Scientist: The target is bacterial RNA polymerase subunit sigma-70: MPRSQYIREQKQRREEIRAYHDDQDHTWPETARHYGTTESNVKQLAYRARKERAREAEEAAKGPTLFDIDLDEVS

The starting antibody Fv is: VH: EVQLVQSGAEVKKPGESLRISCKGSGYSFTSDFISWVRQMPGKGLEWMGRIDPSDSDTNYSPSFQGHVTLSADKSISTAYLQWSSLKASDTAIYYCARPGDWLSLGFDSWGQGTLVTVSS VL: DIQMTQSPSSLSASVGDRVTITCRASQSVFYDLNWYQQKPGKAPKLLIYADFILQSGVPSRFSGRLSGTDFTLTISSLQPEDFATYYCQQTLFDPTTFGQGTKVEIK

Backbone model:
């Protein structure tokens, strides 16, 4: 799987997990069961999604981004 | 500049309690997890757990669950690692660390380490 | 838990040598792997994150590569300041786990 495809798919998965807990008011135990993993894992994945949203919002305020420039060209 | 400054070295006896600290500056303290990492003498790095300073939610490595307590006081931008009853095997350097990125959670900021010596 | 196995545990090399350190995951961690350098008495320093991205300020002689479940850190031409212990870390699954380390010494 290309790095850029993996990054995009994992970003979407993390955002879905964050939304399930944060926006749809499910508990961490419910979220862990729904996604078939541990509470610790869903918490760290949701944390990554929140940081991604904050970083994207910050970059959008500046103009053009560096998105995907170097993810698939190495190794 | 992001900085994590830890409390000074400790010399303790088995059975004593201890709390060490990690003060963050140069970033919004509640925006990032703080992890604690143990390094026993001559050994590698072991993740102990993390705390979310915004709500004090904690997640421990199974190896450390029930052996240490993580806490934070966000009003003074400080995270804590504590033991209720130290053992000689707790002799180690303890680091706090902050993940700097969302791609792979690389710890791009580390405290200077706190040496804890536990001997009878 | 994901086991991260580094090899070799130590190596001796001369300035200018090409050095390769391997980190093997017990299952796929995809690109969620970081590399750290640690010198005696100092905190670890992040070198590479997300398998191949160099942290700011890290020289281009350092590179990361994934093949299967094997991650490699390569130093293309070893410098005096590169004598240190190196650790990999996977962050895909909690608990995040480190390799046991590889000590690079002066021959």
């Amino acid at each position: 799987m290309p790095r850029s495809q993996y990054i995009r798919e994992q970003k979407q998965r993390r955002e879905e997990i964050r939304a399930y807990h944060d926006d749809q008011d499910h508990t961490w135990p419910e979220t862990a069961r729904h996604y078939g993993t541990t509470e610790s894992n869903v918490k760290q994945l949701a944390y990554r999604a929140r940081k991604e949203r904050a970083r994207e919002a910050e970059e959008a305020a500046k103009g053009p981004t560096l998105f995907d420039i170097d993810l698939d060209e190495v190794s | 500049e992001v900085q994590l400054v830890q409390s000074g070295a400790e010399v303790k006896k088995p059975g004593e309690s201890l709390r060490i600290s990690c003060k963050g500056s140069g970033y919004s303290f509640t925006s990032d997890f703080i992890s604690w990492v143990r390094q026993m003498p001559g050994k590698g790095l072991e993740w102990m757990g993390r705390i979310d300073p915004s709500d004090s939610d904690t997640n421990y490595s199974p190896s450390f669950q029930g052996h240490v307590t993580l806490s934070a006081d966000k009003s003074i931008s400080t995270a804590y690692l504590q033991w209720s009853s130290l053992k000689a095997s707790d002799t180690a350097i303890y680091y706090c660390a902050r993940p700097g990125d969302w791609l792979s959670l690389g710890f791009d900021s580390w405290g200077q380490g706190t040496l804890v010596t536990v001997s009878s | 838990d994901i086991q991260m196995t580094q090899s070799p545990s130590s190596l001796s090399a001369s300035v200018g040598d090409r050095v390769t350190i391997t980190c093997r995951a017990s299952q796929s961690v995809f690109y969620d792997l970081n590399w750290y350098q640690q010198k005696p008495g100092k905190a670890p320093k992040l070198l590479i994150y997300a398998d191949f991205i160099l942290q700011s300020g890290v020289p281009s002689r350092f590179s990361g590569r994934l093949s299967g479940t094997d991650f490699t850190l390569t130093i293309s031409s070893l410098q005096p300041e590169d004598f240190a212990t190196y650790y990999c870390q996977q962050t895909l699954f909690d608990p995040t786990t480190f390799g046991q380390g590889t000590k690079v010494e002066i021959k």

How does it sit?

Colleague: Every structure and binding outcome here is computed, not measured. Numbering is sequential along each chain, and residues without a VH or VL label are the target's. The Fv grips a positively charged helix spanning Ser40 to Arg55. VH Phe33 rests against Gln44 and Tyr47, while VH Asp57, VH Asp32 and VL Asp32 pair with Lys43, Lys51 and Arg48, respectively. VL also reaches Arg3 and Tyr6.

Scientist: Do VH p.Arg50Asn, VL p.Tyr31Phe and VL p.Leu92Tyr together improve binding?

Colleague: No, predicted binding is far worse. The original residues hydrogen-bond to Ser40, Met1 and Gln44, respectively. The variant cannot be placed reliably, so the cause is unclear.

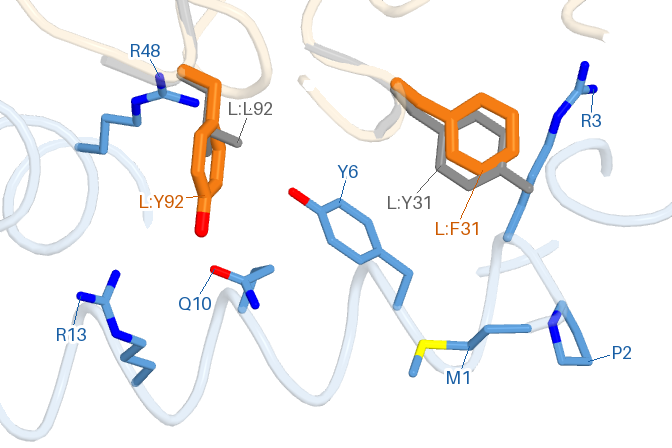
VL p.Tyr31Phe and p.Leu92Tyr overlaid on the earlier pose near Arg3, Tyr6 and Arg48, with old side chains gray, new ones orange and target residues blue. The close-ups each come from a single predicted structure, whose polar contacts are dashed; a bond that most other predictions lack is treated as absent in the text.

Scientist: Is combining VH p.Asp32Ala, VH p.Ser104Gly and VL p.Asp32Tyr favourable?

Colleague: Strongly unfavourable in the prediction, with no dependable pose. VH Ser104 only grazes Arg48, but the aspartates form salt bridges to Lys51 and Arg48, so removing their charge plausibly hurts.

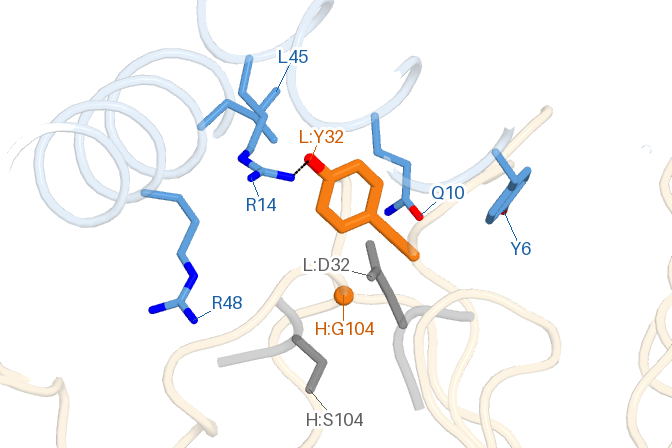
VL p.Asp32Tyr and VH p.Ser104Gly near Tyr6, Leu45 and Arg48.

Scientist: Is VH p.Phe33Trp tighter or looser?

Colleague: Predicted tighter, and it becomes the baseline. The larger ring keeps the Gln44 and Tyr47 contacts and reaches Lys43, probably covering the helix more fully. Gln44 also trades its hydrogen bond with VL Leu92 for one with VL Asp94.

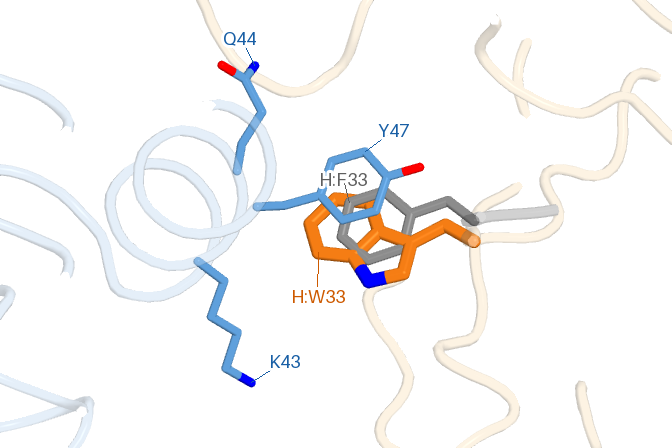
VH p.Phe33Trp beside Lys43, Gln44 and Tyr47.

Scientist: Would VL p.Asp94Tyr mature affinity?

Colleague: No, modelled affinity erodes sharply. Tyrosine still lies against Ser40, but loses aspartate's hydrogen bonds to Ser40 and Gln44. A compact acceptor seems to suit this polar spot.

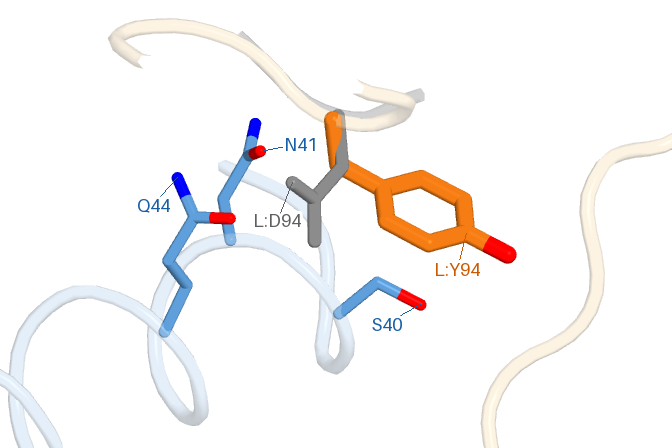
VL p.Asp94Tyr beside Ser40, Asn41 and Gln44.

Scientist: Where does VH p.Pro99Asn fall: stronger, weaker or unchanged?

Colleague: Weaker, as predicted. Asparagine keeps the Tyr47 contact and adds a backbone hydrogen bond, but VH Trp102 loses its packing against Arg48. Proline may help hold CDR-H3 in shape.

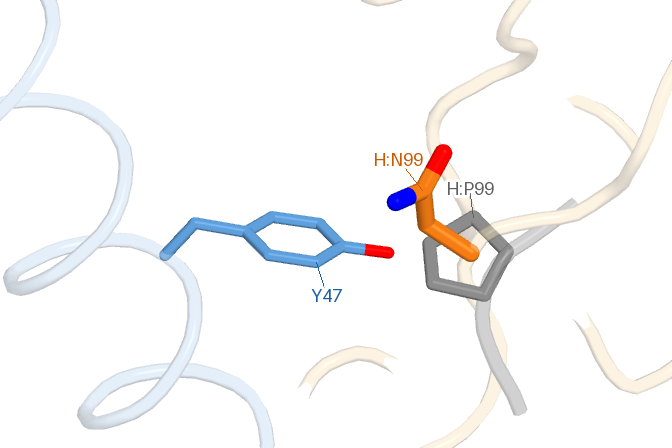
VH p.Pro99Asn beside Tyr47.

Scientist: Does VH p.Trp102Pro weaken or strengthen the grip?

Colleague: It strengthens the predicted grip and joins the baseline. Proline retains tryptophan's contacts with Arg48, Lys51 and Glu52 and adds Arg55. VH Asp101 now pairs with Arg55 and VH Ser31 bonds to Lys51, although VL Asp51 releases Arg3. A small, rigid residue may seat the loop better.

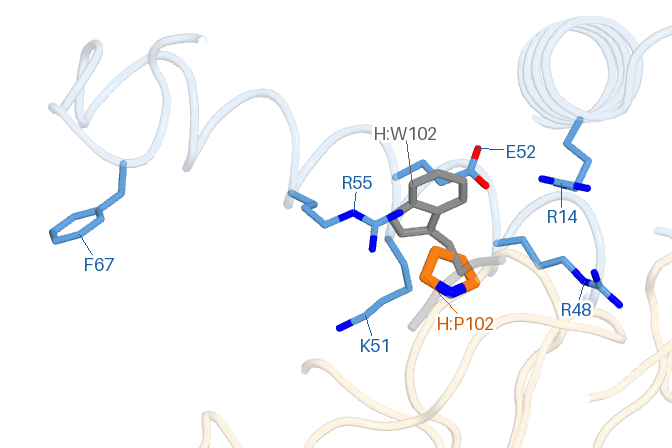
VH p.Trp102Pro near Arg48, Lys51, Glu52 and Arg55.

Scientist: Does VL p.Leu92Gln improve binding?

Colleague: No, computed binding stays about the same, so we keep leucine. Both residues merely brush Asn41, Gln44 and Arg48, and glutamine also skims Tyr6.

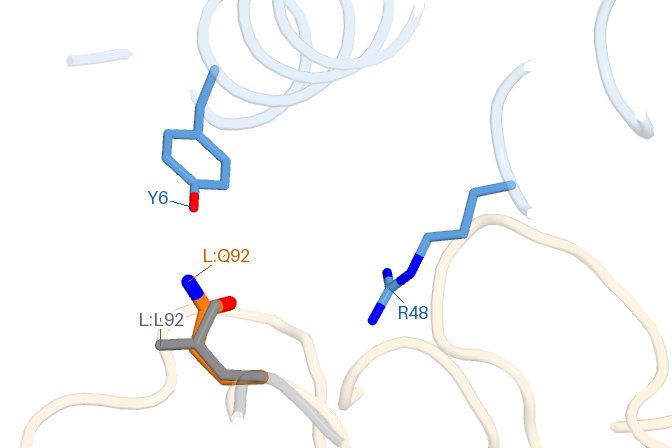
VL p.Leu92Gln near Tyr6 and Arg48.

Scientist: Are VH p.Leu105Ile, VL p.Phe30Gly and VL p.Phe52Asp favourable together?

Colleague: Favourable in the model, and all three enter the baseline. Isoleucine keeps Gln44 and Arg48 but leaves Tyr47, and glycine gives up most contact with Tyr6. Aspartate replaces packing against Arg3 with a salt bridge, and VL Ala50 gains a backbone bond there. Charge pairing could explain the gain, but no mutation is isolated.

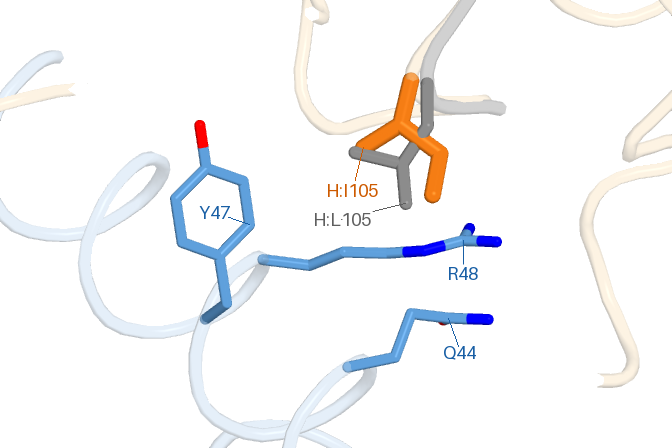
VH p.Leu105Ile beside Gln44, Tyr47 and Arg48.

Scientist: Tighter or looser with VL p.Phe93Tyr?

Colleague: Neither; predicted affinity matches the baseline, which stands. Both rings sit at the fringe of Asn41 and Gln44, and the hydroxyl finds no target partner.

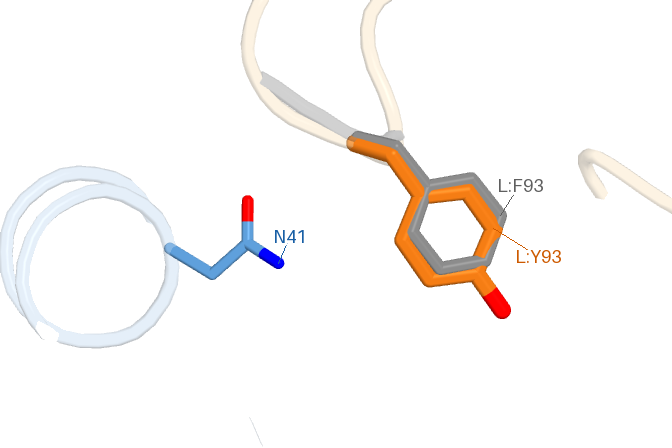
VL p.Phe93Tyr near Asn41.

Scientist: Is VL p.Ala50Trp affinity-maturing?

Colleague: No, expected affinity falls steeply. Tryptophan reaches Ile7 but loses the backbone bond to Arg3. Across the interface, VH Arg50 releases Ser40 and VH Pro102 leaves Arg48, suggesting that the bulk shifts the whole fit.

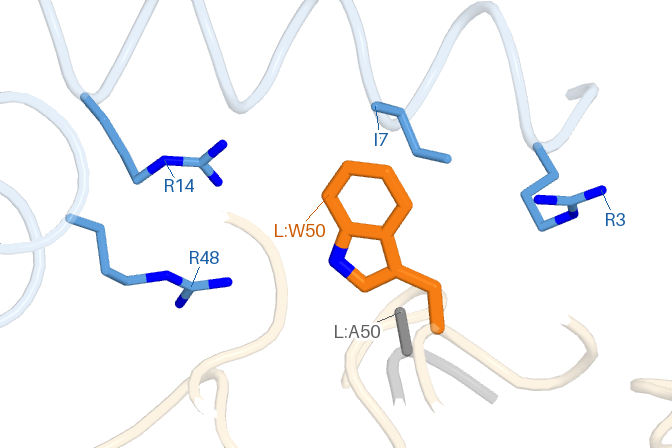
VL p.Ala50Trp near Arg3, Ile7, Arg14 and Arg48.

Scientist: How would you class VH p.Asn59Tyr with VL p.Asp32Gln and VL p.Asp94Thr?

Colleague: As a weaker predicted binder. Tyrosine preserves the Ser40 contact, but glutamine reduces the Arg48 salt bridge to a hydrogen bond, and threonine holds only Gln44. VH Arg50 also loses Ser40. Several losses may contribute.

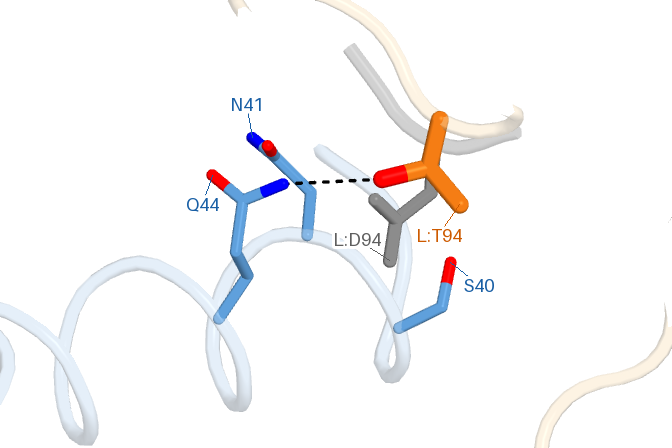
VL p.Asp94Thr beside Ser40, Asn41 and Gln44.

Scientist: What do VH p.Trp33Phe, p.Pro102Trp and p.Ile105Leu do to the grip?

Colleague: They weaken it in the prediction. With VH back at its starting sequence, phenylalanine misses Lys43, tryptophan bonds to Glu52 but loses Lys51, and leucine trades Gln44 for Tyr47. The Arg55 salt bridge disappears too. This fits the earlier single mutations, without settling isoleucine's contribution.

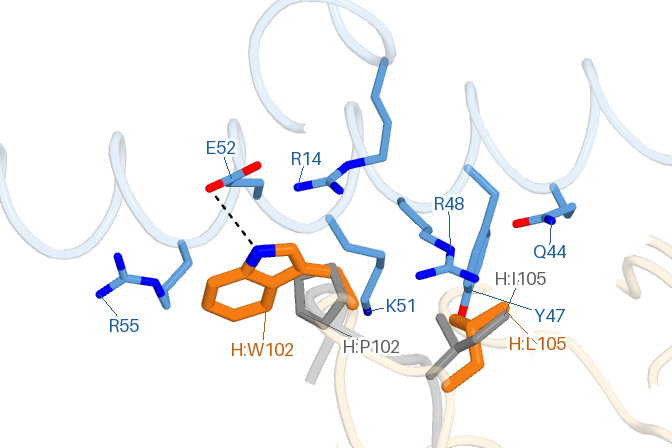
VH p.Pro102Trp and p.Ile105Leu near Tyr47, Arg48, Glu52 and Arg55.

Scientist: Do VH p.Trp33Arg, VL p.Gly30Asp and VL p.Tyr31Phe improve binding?

Colleague: No, modelled binding is much worse. Aspartate bonds to Tyr6, and phenylalanine preserves the Arg3 and Tyr6 contacts. Arginine bonds to Lys43 and Gln44, but replaces a broad ring with positive charge near the target's own Arg50. Repulsion is one possible cause, and VH Arg50 also loses Ser40.

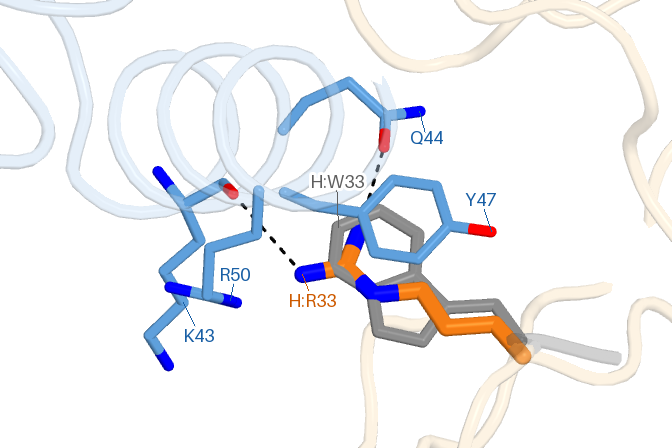
VH p.Trp33Arg near the target's Lys43, Gln44, Tyr47 and Arg50.

Scientist: Is the set VH p.Pro102Asp, p.Leu103Trp and p.Ile105Gly favourable?

Colleague: Predicted to be very unfavourable. Tryptophan keeps the backbone bond to Arg48 and reaches Ile7, Arg14 and Glu52. However, aspartate and glycine surrender the close packing between Gln44 and Arg55, and the Arg55 salt bridge goes. Those losses probably outweigh the new contacts.

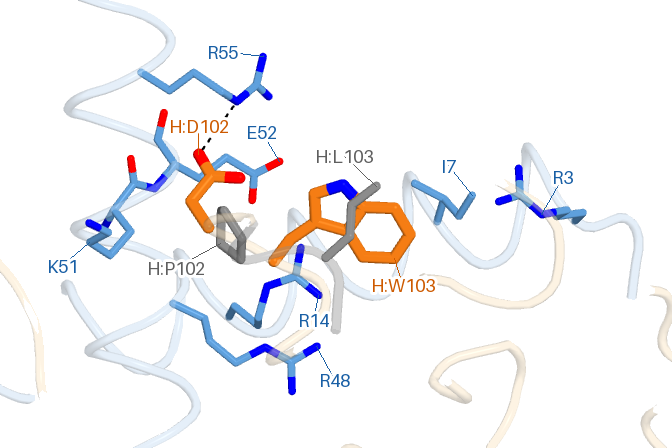
VH p.Pro102Asp and p.Leu103Trp near Ile7, Arg14, Glu52 and Arg55.

Scientist: Is VH p.Ser31Val tighter or looser?

Colleague: Neither, by prediction, so serine stays. Valine loses the backbone bond to Lys51 and only skims it and Tyr47, suggesting that bond is dispensable.

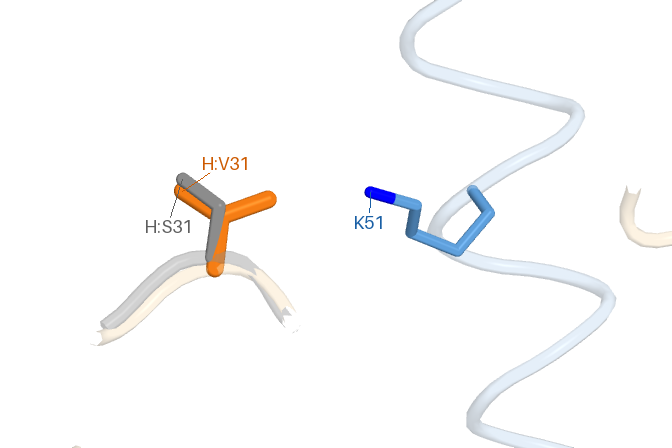
VH p.Ser31Val beside Lys51.

Scientist: Would VL p.Asp52Glu mature affinity?

Colleague: No, computed affinity stays flat, and aspartate remains. Glutamate keeps the Arg3 salt bridge and adds some packing, so either chain length seems acceptable.

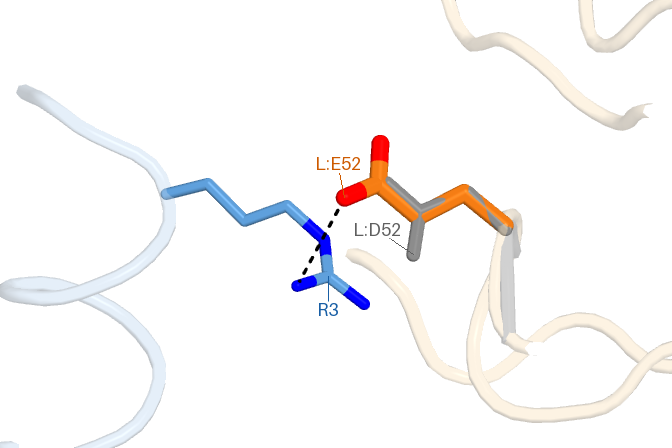
VL p.Asp52Glu beside Arg3.

Scientist: Stronger, weaker or unchanged with VH p.Asp101Thr, p.Leu103Arg and p.Ser104Asn?

Colleague: Far weaker in the model. Threonine forfeits the Arg55 salt bridge, arginine keeps the backbone bond to Arg48, and asparagine, like serine, hardly reaches it. VH Pro102 also loses much of its packing. Making this loop more positive probably suits the basic surface poorly, though the effects are inseparable.

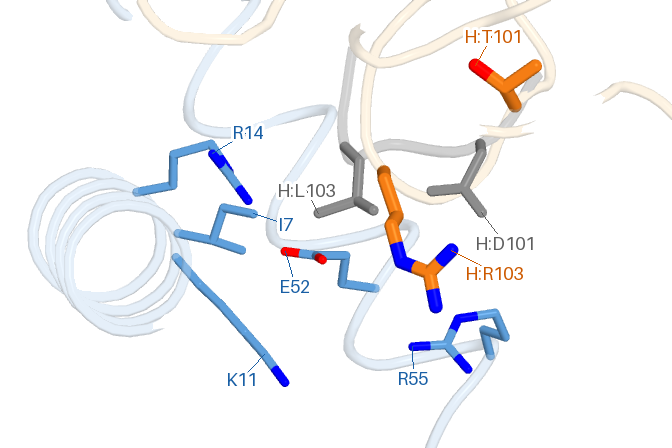
VH p.Leu103Arg and p.Asp101Thr near Lys11, Arg14, Glu52 and Arg55.

Scientist: Which design is best overall?

Colleague: The one carrying VH p.Phe33Trp, p.Trp102Pro and p.Leu105Ile, plus VL p.Phe30Gly and p.Phe52Asp. It has a confidently modelled interface and is predicted to bind far better than the start: VH: EVQLVQSGAEVKKPGESLRISCKGSGYSFTSDWISWVRQMPGKGLEWMGRIDPSDSDTNYSPSFQGHVTLSADKSISTAYLQWSSLKASDTAIYYCARPGDPLSIGFDSWGQGTLVTVSS VL: DIQMTQSPSSLSASVGDRVTITCRASQSVGYDLNWYQQKPGKAPKLLIYADDILQSGVPSRFSGRLSGTDFTLTISSLQPEDFATYYCQQTLFDPTTFGQGTKVEIK

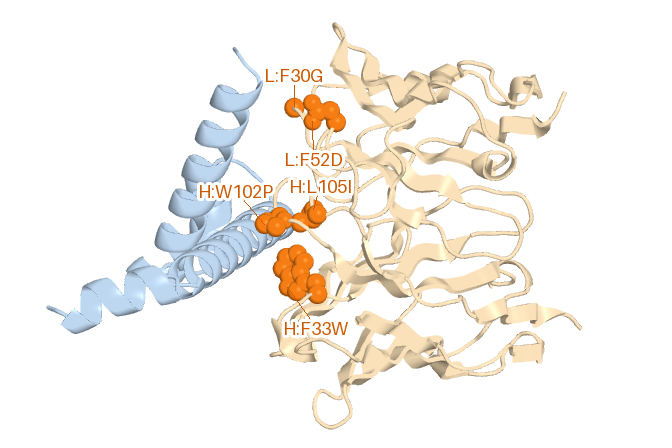
The final complex, with the target pale blue, the binder pale orange and side chains that differ from the start as orange spheres.

Scientist: What does this target want from a binder?

Colleague: The predictions favor acidic side chains facing its positive charges: VH Asp32 at Lys51, VH Asp57 at Lys43, VH Asp101 at Arg55, VL Asp32 at Arg48, and either acid at VL position 52 for Arg3. Along the helix, they favor a broad ring at VH position 33, prolines at VH positions 99 and 102, and probably an aliphatic side chain at VH position 105. VL Asp94 and VH Arg50 supply hydrogen bonds around Ser40, while VH position 31 and VL positions 92 and 93 tolerate modest changes.

The predictions argue against bulky rings at VL positions 50 and 94. Less certainly, since these mutations come in groups, they discourage removing the paired acids or adding arginine at VH positions 33 and 103.